# Nanobody mutations at the surface of CBR-GLRX-22

Target, the Caenorhabditis protein CBR-GLRX-22: MGGASSTPPKPTLSEHSKKIAEEVKEHAVVLYTKDGCGYCVKAKNELYEDGIHYTEKNLNTVAKVFPDPQEYIKGLMDLTRQRTVPQIFICGKFVGGYTELNALRPNLAKILETCSVDHGETLRREFTSKI

Starting nanobody: QVQLVESGGGLVQAGGSLRLSCAASGITSDDVRNGWYRQAPGKERELVAGILQIFGAAYYADSVKGRFTISRDNAKNTVYLQMNSLKPEDTAVYYCAAIDFSTIAEEYWGQGTQVTVSS

Modelled complex:
């Protein structure tokens, strides 16, 4: 009599999932995107309008460096349990997509002032921190 | 083991208020997304409100903006949905959900609580 639990089973993290979890800690704002994604454009435009630097990882291109591109994408989706793009990480934490980013908008700059990234460095906008 | 226990549902007349509670046990992370979802007869389950624990950001479906408020008491590990100005269209089974990102985005769901709004 196995458990008739309503709790769904926990997904198993792949090596891609584990690597992605570490890589998103290297930047204050990371967006995973795809070509032709309207909400990805909205997310990037909102960040640009607010002067917030972000790192974009377009899945149509970054997955191509792996011999197993679909397993890379699956690794991201297993980590976040979200099947859609954009997938957005703030201070190394998964936020969600555009809806959740938009909800953070009034406070995002303040949140980013306190970001810690791996190795104790706080990332800044490229244009602001130049020289 | 993680458990979500919902309470606060019931029958209420239109214009009234209800407060739903979702007590979570077994989650020790602060990297949690909480949500309330609802499912009316013959419809798909839909998001009502969500809250990101670590950043405190709340977001709402358009149909409930201005009437419903999601909140979280971190000390009690409990999520609330304050539902004001209830309409018959809000009649549904309401489900609490939690996604714990410290454990590879494990999803947890409550059993659901019925909310019935009479005209």
């Amino acid at each position: 009599m196995g458990g008739a639990s309503s709790t769904p089973p926990k997904p198993t993290l792949s090596e891609h999932s584990k690597k992605i979890a570490e890589e998103v800690k290297e930047h204050a704002v990371v967006l995973y995107t795809k070509d032709g994604c309207g909400y990805c454009v909205k997310a990037k435009n909102e960040l640009y309008e607010d002067g917030i630097h972000y790192t974009e990882k377009n899945l149509n291109t970054v997955a191509k460096v792996f011999p197993d591109p679909q397993e890379y994408i699956k690794g991201l989706m297993d980590l976040t349990r979200q099947r859609t793009v954009p997938q957005i990480f703030i201070c190394g934490k998964f936020v969600g997509g555009y809806t959740e980013l938009n909800a953070l908008r009034p406070n995002l700059a303040k949140i980013l002032e306190t970001c810690s990234v791996d190795h104790g460095e706080t990332l800044r906008r490229e244009f602001t921190s130049k020289i | 083991q993680v458990q979500l226990v919902e309470s606060g549902g019931g029958l209420v007349q239109a214009g009234g208020s209800l407060r739903l509670s979702c007590a979570a046990s077994g989650i020790t992370s602060d990297d949690v997304r909480n949500g309330w979802y609802r499912q009316a007869p013959g419809k798909e389950r839909e998001l009502v409100a969500g809250i990101l624990q670590i950043f405190g950001a709340a977001y709402y479906a358009d149909s409930v903006k201005g009437r419903f408020t999601i909140s979280r008491d971190n000390a009690k590990n409990t999520v609330y949905l304050q539902m004001n100005s209830l309409k018959p269209e809000d009649t549904a089974v309401y489900y609490c959900a939690a996604i714990d990102f410290s454990t590879i985005a494990e999803e947890y769901w409550g059993q659901g609580t019925q909310v019935t709004v009479s005209s």

The site on the target includes helix residues D78 to T80, T99, E100, A103, L104 and I111, strand residues I90 and K93 to G96, and loop residues K10, P11, L13 and R81. Numbering runs sequentially along each chain, with no antibody scheme applied.

All structures here, and all verdicts on whether a mutation strengthens, weakens or maintains binding, come from computation rather than measurement. Every mutation is in the nanobody, and each design is built on and compared with the best so far, called the working design.

## 1. F101Y+I104W+E107W

In CDR3, F101 rests against target T80 and F94, I104 meets K10 and L13, and E107 forms a salt bridge with R81. The design comes out behind in the prediction and is dropped. Its placement on the target is uncertain. Two bulky tryptophans may crowd the loop, but no mutation is tested separately.

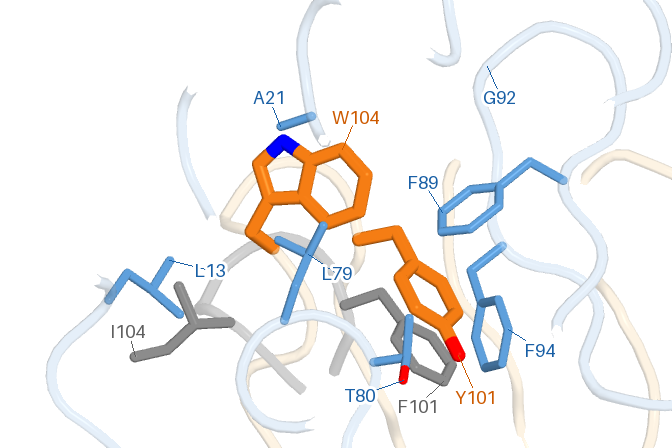
I104W and F101Y near target L13, T80 and F94, with old side chains in gray, new ones in orange and target residues in blue. The close-ups each come from a single predicted structure, whose polar contacts are dashed; some don't hold up in repeat predictions, and the text doesn't count them.

## 2. D31E

D31 in CDR1 makes a salt bridge with target K93. The modelled interaction gets weaker, so D31 stays. No reliable binding arrangement emerges. Glutamate keeps the charge and adds a methylene, which suggests that this pairing depends on reach as well as charge.

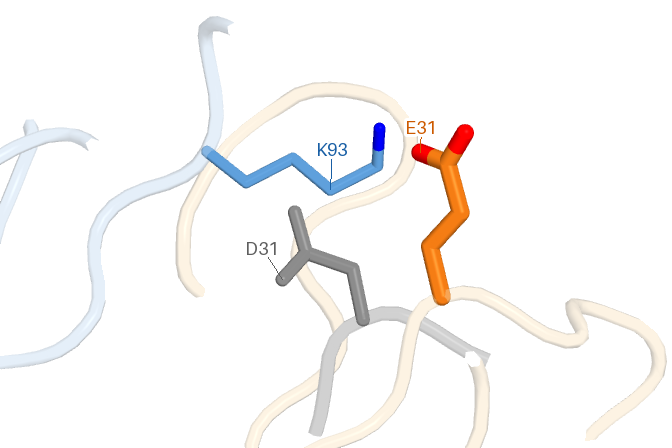
D31E beside target K93.

## 3. R33K+Y59N+Y108H

R33 in CDR1 hydrogen-bonds to the backbone of target V95, Y59 in CDR2 lies against T99 and E100, and Y108 in CDR3 has no stable partner. The result is a predicted loss, and the mutations are set aside. The complex is too uncertain to read. Removing the Y59 ring from the target helix is one possible cause.

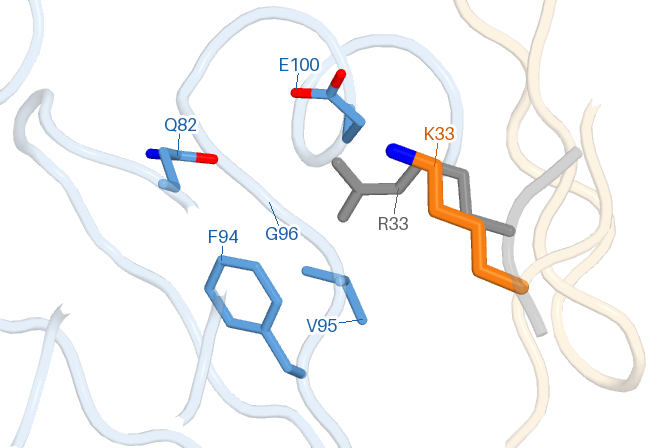
R33K near target V95, G96 and E100.

## 4. A58M+E106Q+E107Q

A58 in CDR2 grazes target A103. In CDR3, E106 contacts K10 and E107 pairs with R81. The prediction is essentially level, and the working design stands.

The nanobody shifts position: M58 still grazes A103, Q106 only brushes K10, P11 and R81, and Q107 has no lasting contact. The R81 salt bridge appears dispensable in this combination, perhaps because the shift compensates.

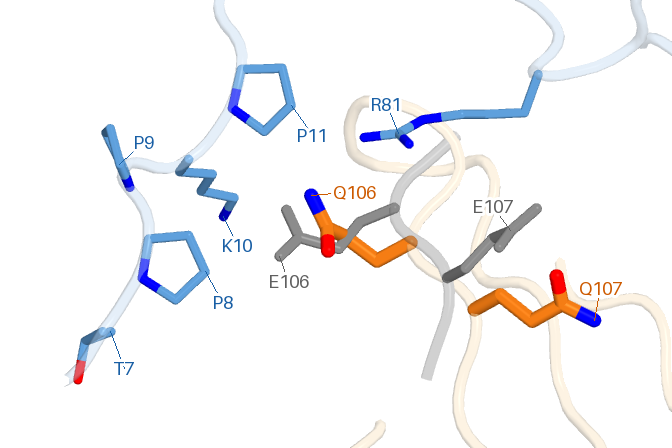
E106Q and E107Q near target K10, P11 and R81.

## 5. I54T+Y108S

I54 in CDR2 leans on target K93, while Y108 makes no consistent contact. This pair ranks lower and is discarded. The model cannot settle on a placement. Threonine is smaller and more polar than isoleucine and may cover the lysine's hydrocarbon stem less well, though Y108S could also contribute.

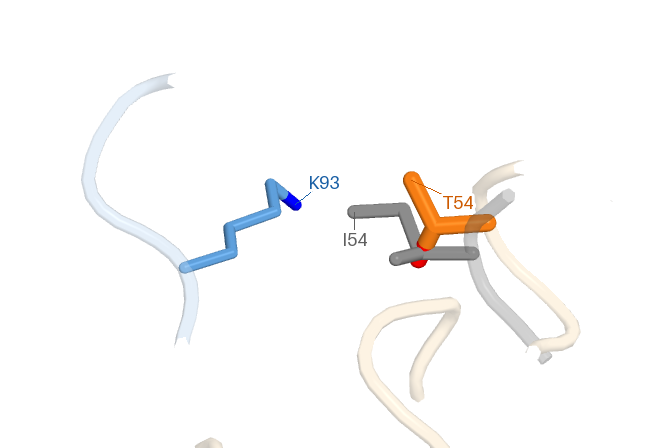
I54T beside target K93.

## 6. I104K+A105E

I104 touches target K10 and L13, and the backbone of neighbouring A105 hydrogen-bonds to R81. The predicted loss is large, and neither mutation is kept. There is no dependable structure to inspect. Charges may be costly beside the nonpolar L13, and a lysine at 104 could also be repelled by target K10.

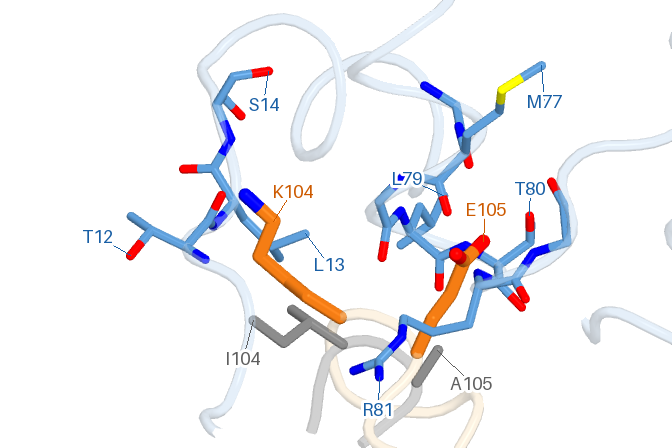
I104K and A105E laid onto the earlier design's pose, near target L13, L79 and R81.

## 7. R33G+A57L+Y59W

R33 bonds to the backbone of target V95. In CDR2, A57 sits against A103 and L104, and Y59 against T99 and E100. The design falls far behind in the prediction and is dropped. Its binding position is unresolved. Glycine removes a hydrogen-bonding side chain while the other mutations add bulk against a helix, and either could be responsible.

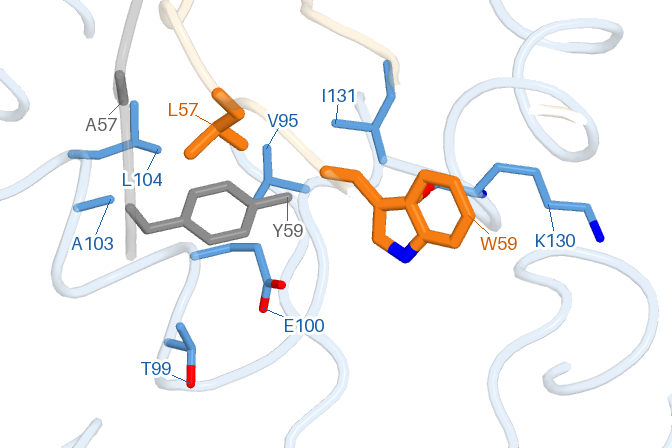
A57L and Y59W near target T99, E100, A103 and L104.

## 8. F101L

The F101 ring contacts target T80 and F94. With leucine, the modelled interaction gets weaker, so the mutation is rejected. No trustworthy complex is obtained. Both residues are hydrophobic, so this spot probably favors the breadth and flat face of an aromatic ring.

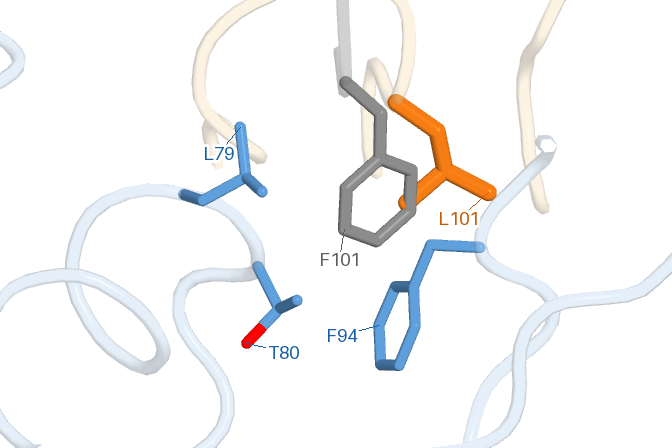
F101L near target L79, T80 and F94.

## 9. A105P

A105 engages target R81 through a backbone hydrogen bond. Proline brings a predicted gain, and this becomes the working design.

The hydrogen bond is no longer seen, and P105 instead nestles against L79 and R81. The added nonpolar contact probably outweighs the lost bond, and the ring may also hold CDR3 in a suitable shape.

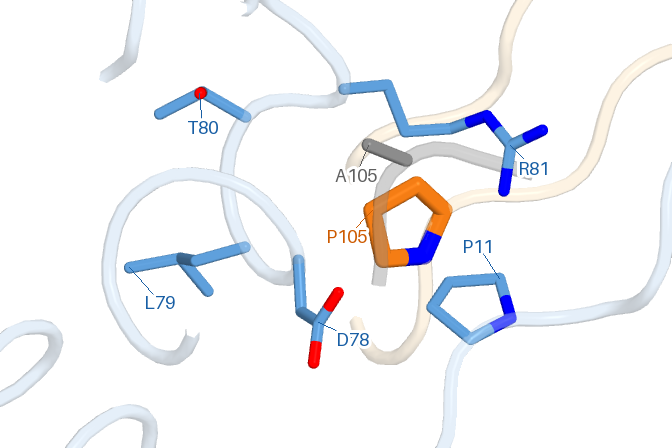
A105P near target D78, L79, T80 and R81.

## 10. L52V

L52 in CDR2 rests on target V95. The valine version ranks lower, and L52 is retained. V52 has no persistent contact with the target. Being one carbon shorter, it apparently cannot reach the strand that leucine covers.

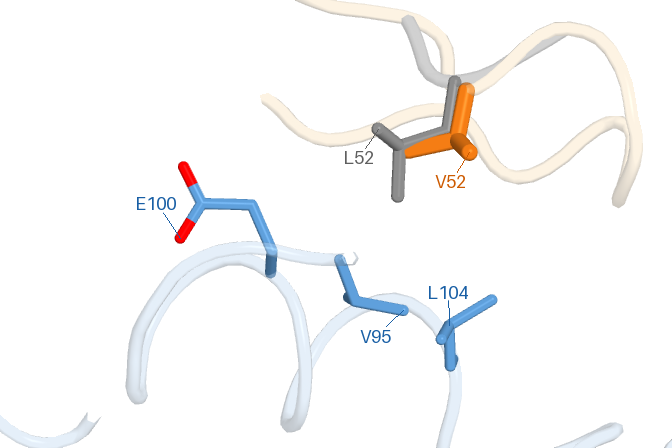
L52V near target V95, E100 and L104.

## 11. F55S

F55 in CDR2 sits among target I90, K93, V95, L104 and I111, a largely hydrophobic patch where strand meets helix. The modelled interaction gets much weaker, and F55 stays. The nanobody can no longer be placed with confidence. A small, polar serine would leave the patch uncovered, suggesting that the ring is an anchor.

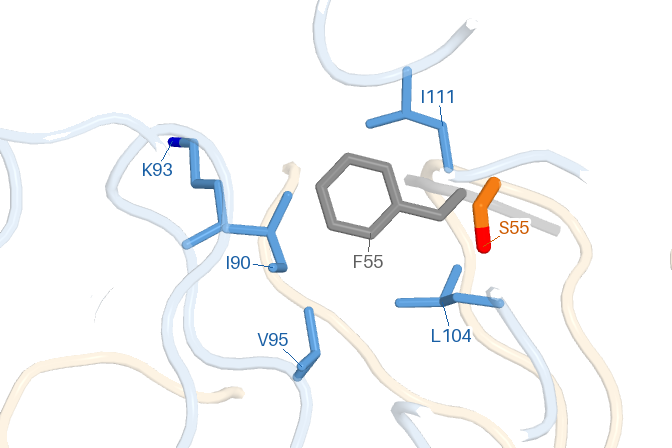
F55S laid onto the earlier design's pose, among target I90, K93, V95, L104 and I111.

## 12. D31E+E107V

D31 and E107 form salt bridges with target K93 and R81, respectively. The pair gives a large predicted loss and is discarded. The resulting arrangement is uncertain.

D31E was already unfavorable alone, and disturbing both bridges may compound the cost. Design 4 tolerated glutamine at 107, however, so the missing charge need not be the explanation.

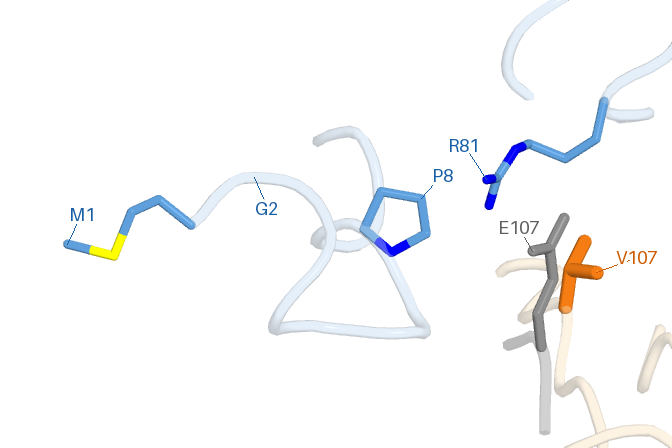
E107V near target P8 and R81.

## 13. I104D+P105E+E106Q

In the working design, I104 contacts target K10, P11 and L13, P105 meets L79 and R81, and E106 forms a salt bridge with K10. This design ranks far lower and is not kept. It yields no credible placement. As in design 6, both 104 and 105 become charged, which supports the inference that this stretch needs nonpolar side chains.

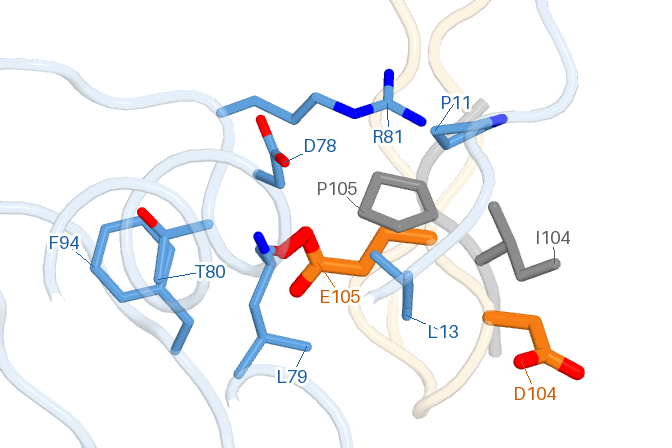
I104D and P105E near target P11, L13, L79 and R81.

## 14. R33K+F101Y

R33 hydrogen-bonds to the backbone of target V95, and F101 lies against T80 and F94. The pair comes out ahead in the prediction, and both mutations enter the working design.

K33 trades the V95 bond for a salt bridge with E100. Y101 keeps the ring contacts and adds a hydrogen bond to the T80 backbone. Elsewhere, L52 reaches target L104 and P105 reaches L13. Either new polar contact could contribute. These mutations also appeared in designs 1 and 3, so those losses may reflect their companions or the absence of P105.

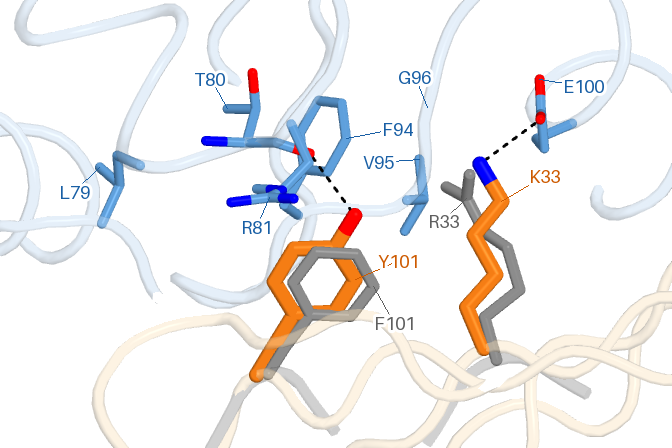
R33K and F101Y near target T80, F94, V95 and E100.

## 15. N34I+F55Y+G56D

N34 in CDR1 and G56 in CDR2 have no regular target partners, while F55 contacts I90, K93, V95, L104 and I111. The modelled interaction gets stronger, and all three mutations are carried forward.

I34 and D56 make no lasting contact, and Y55 retains only L104 and I111. Nanobody A57 loses A103 and L104. Meanwhile, K33 gains a bond to the V95 backbone, L52 meets E100, and E107 lies closer along R81. The interface may be settling into a better fit, but these mixed changes do not single out a cause.

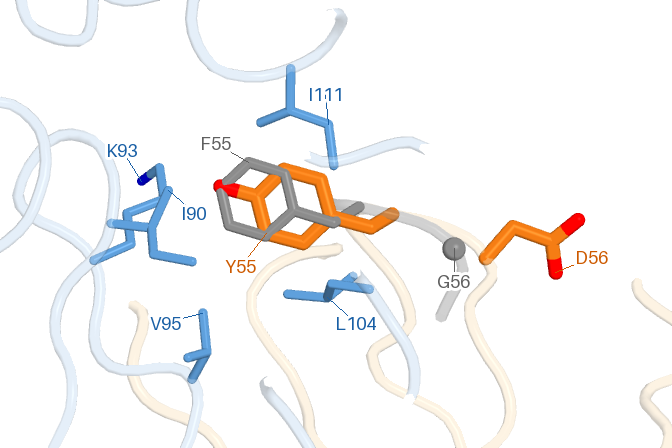
F55Y and G56D near target I90, K93, V95, L104 and I111.

## 16. I99M+T103S

In CDR3, I99 touches target R81 and T103 has no steady partner. Predicted binding is about unchanged, so the working design remains as it is. Neither M99 nor S103 holds a target contact, suggesting that the contact between I99 and R81 contributes little.

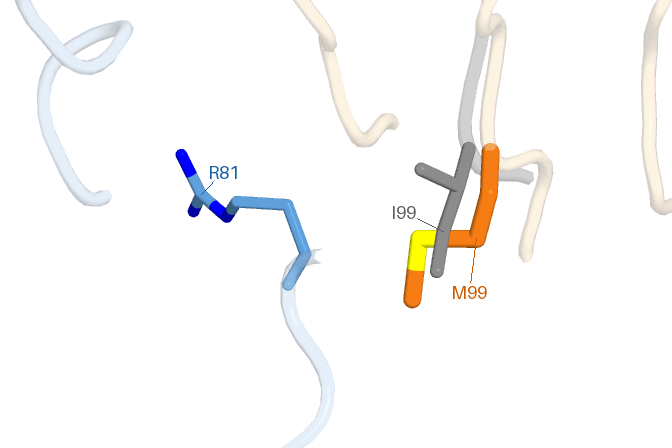
I99M beside target R81.

## 17. Q53L+I54L+I104V

In CDR2, Q53 makes no stable contact and I54 leans on target K93. In CDR3, I104 meets P11 and L13. The combination brings a predicted gain and becomes the working design.

L53 has no steady partner either, while L54 and V104 keep their predecessors' partners. The contacts do not explain the gain, though they show that similar nonpolar residues fit at 54 and 104.

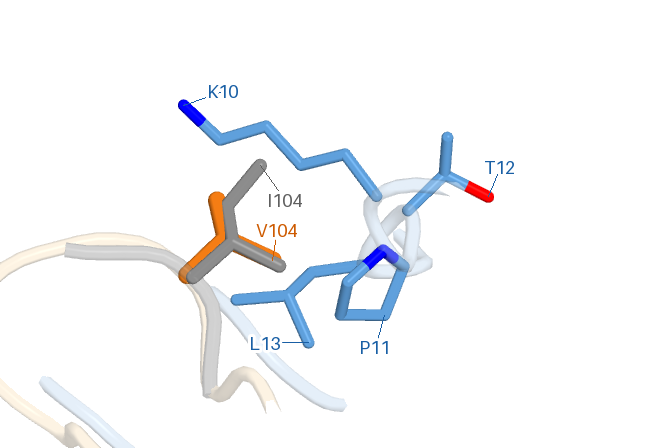
I104V near target K10, P11, T12 and L13.

## The resulting nanobody

Design 17 is the best overall. It ranks far higher than the start, with a confidently predicted interface, and carries R33K+N34I+Q53L+I54L+F55Y+G56D+F101Y+I104V+A105P.

Final sequence: QVQLVESGGGLVQAGGSLRLSCAASGITSDDVKIGWYRQAPGKERELVAGILLLYDAAYYADSVKGRFTISRDNAKNTVYLQMNSLKPEDTAVYYCAAIDYSTVPEEYWGQGTQVTVSS

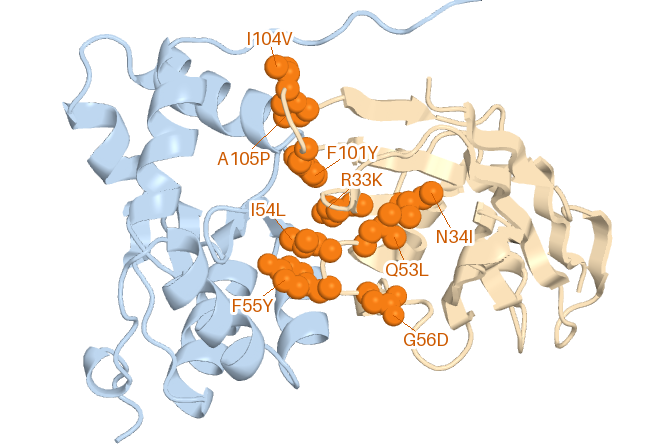
The final complex, with the target in pale blue, the nanobody in pale orange and side chains that differ from the start as orange spheres.

## What this target wants from a binder

In CDR2, the predictions favor hydrophobic cover of the target's strand and helices. That means an aromatic ring at 55 against L104 and I111, leucine at 52 to reach V95, and leucine or isoleucine at 54 along K93. Tyrosine at 59 stays against T99 and E100, although its replacements were never tested alone.

In CDR3, they favor an aromatic at 101 against target T80 and F94, where tyrosine can also bond to the backbone. Position 104 suits a modest nonpolar side chain facing P11 and L13, and proline at 105 against L79 and R81 is the one predicted gain traced to a single mutation.

Among charged residues, the predictions favor aspartate at 31 for target K93, and the best design uses lysine at 33 for E100 and the V95 backbone. Glutamates at 106 and 107 meet K10 and R81 but appear more negotiable.

The predictions argue against lengthening D31, shortening L52, removing the ring at 55 or 101, and putting charges at both 104 and 105. Combinations that introduce tryptophan also fare poorly in the models, though its own share of those losses is unknown.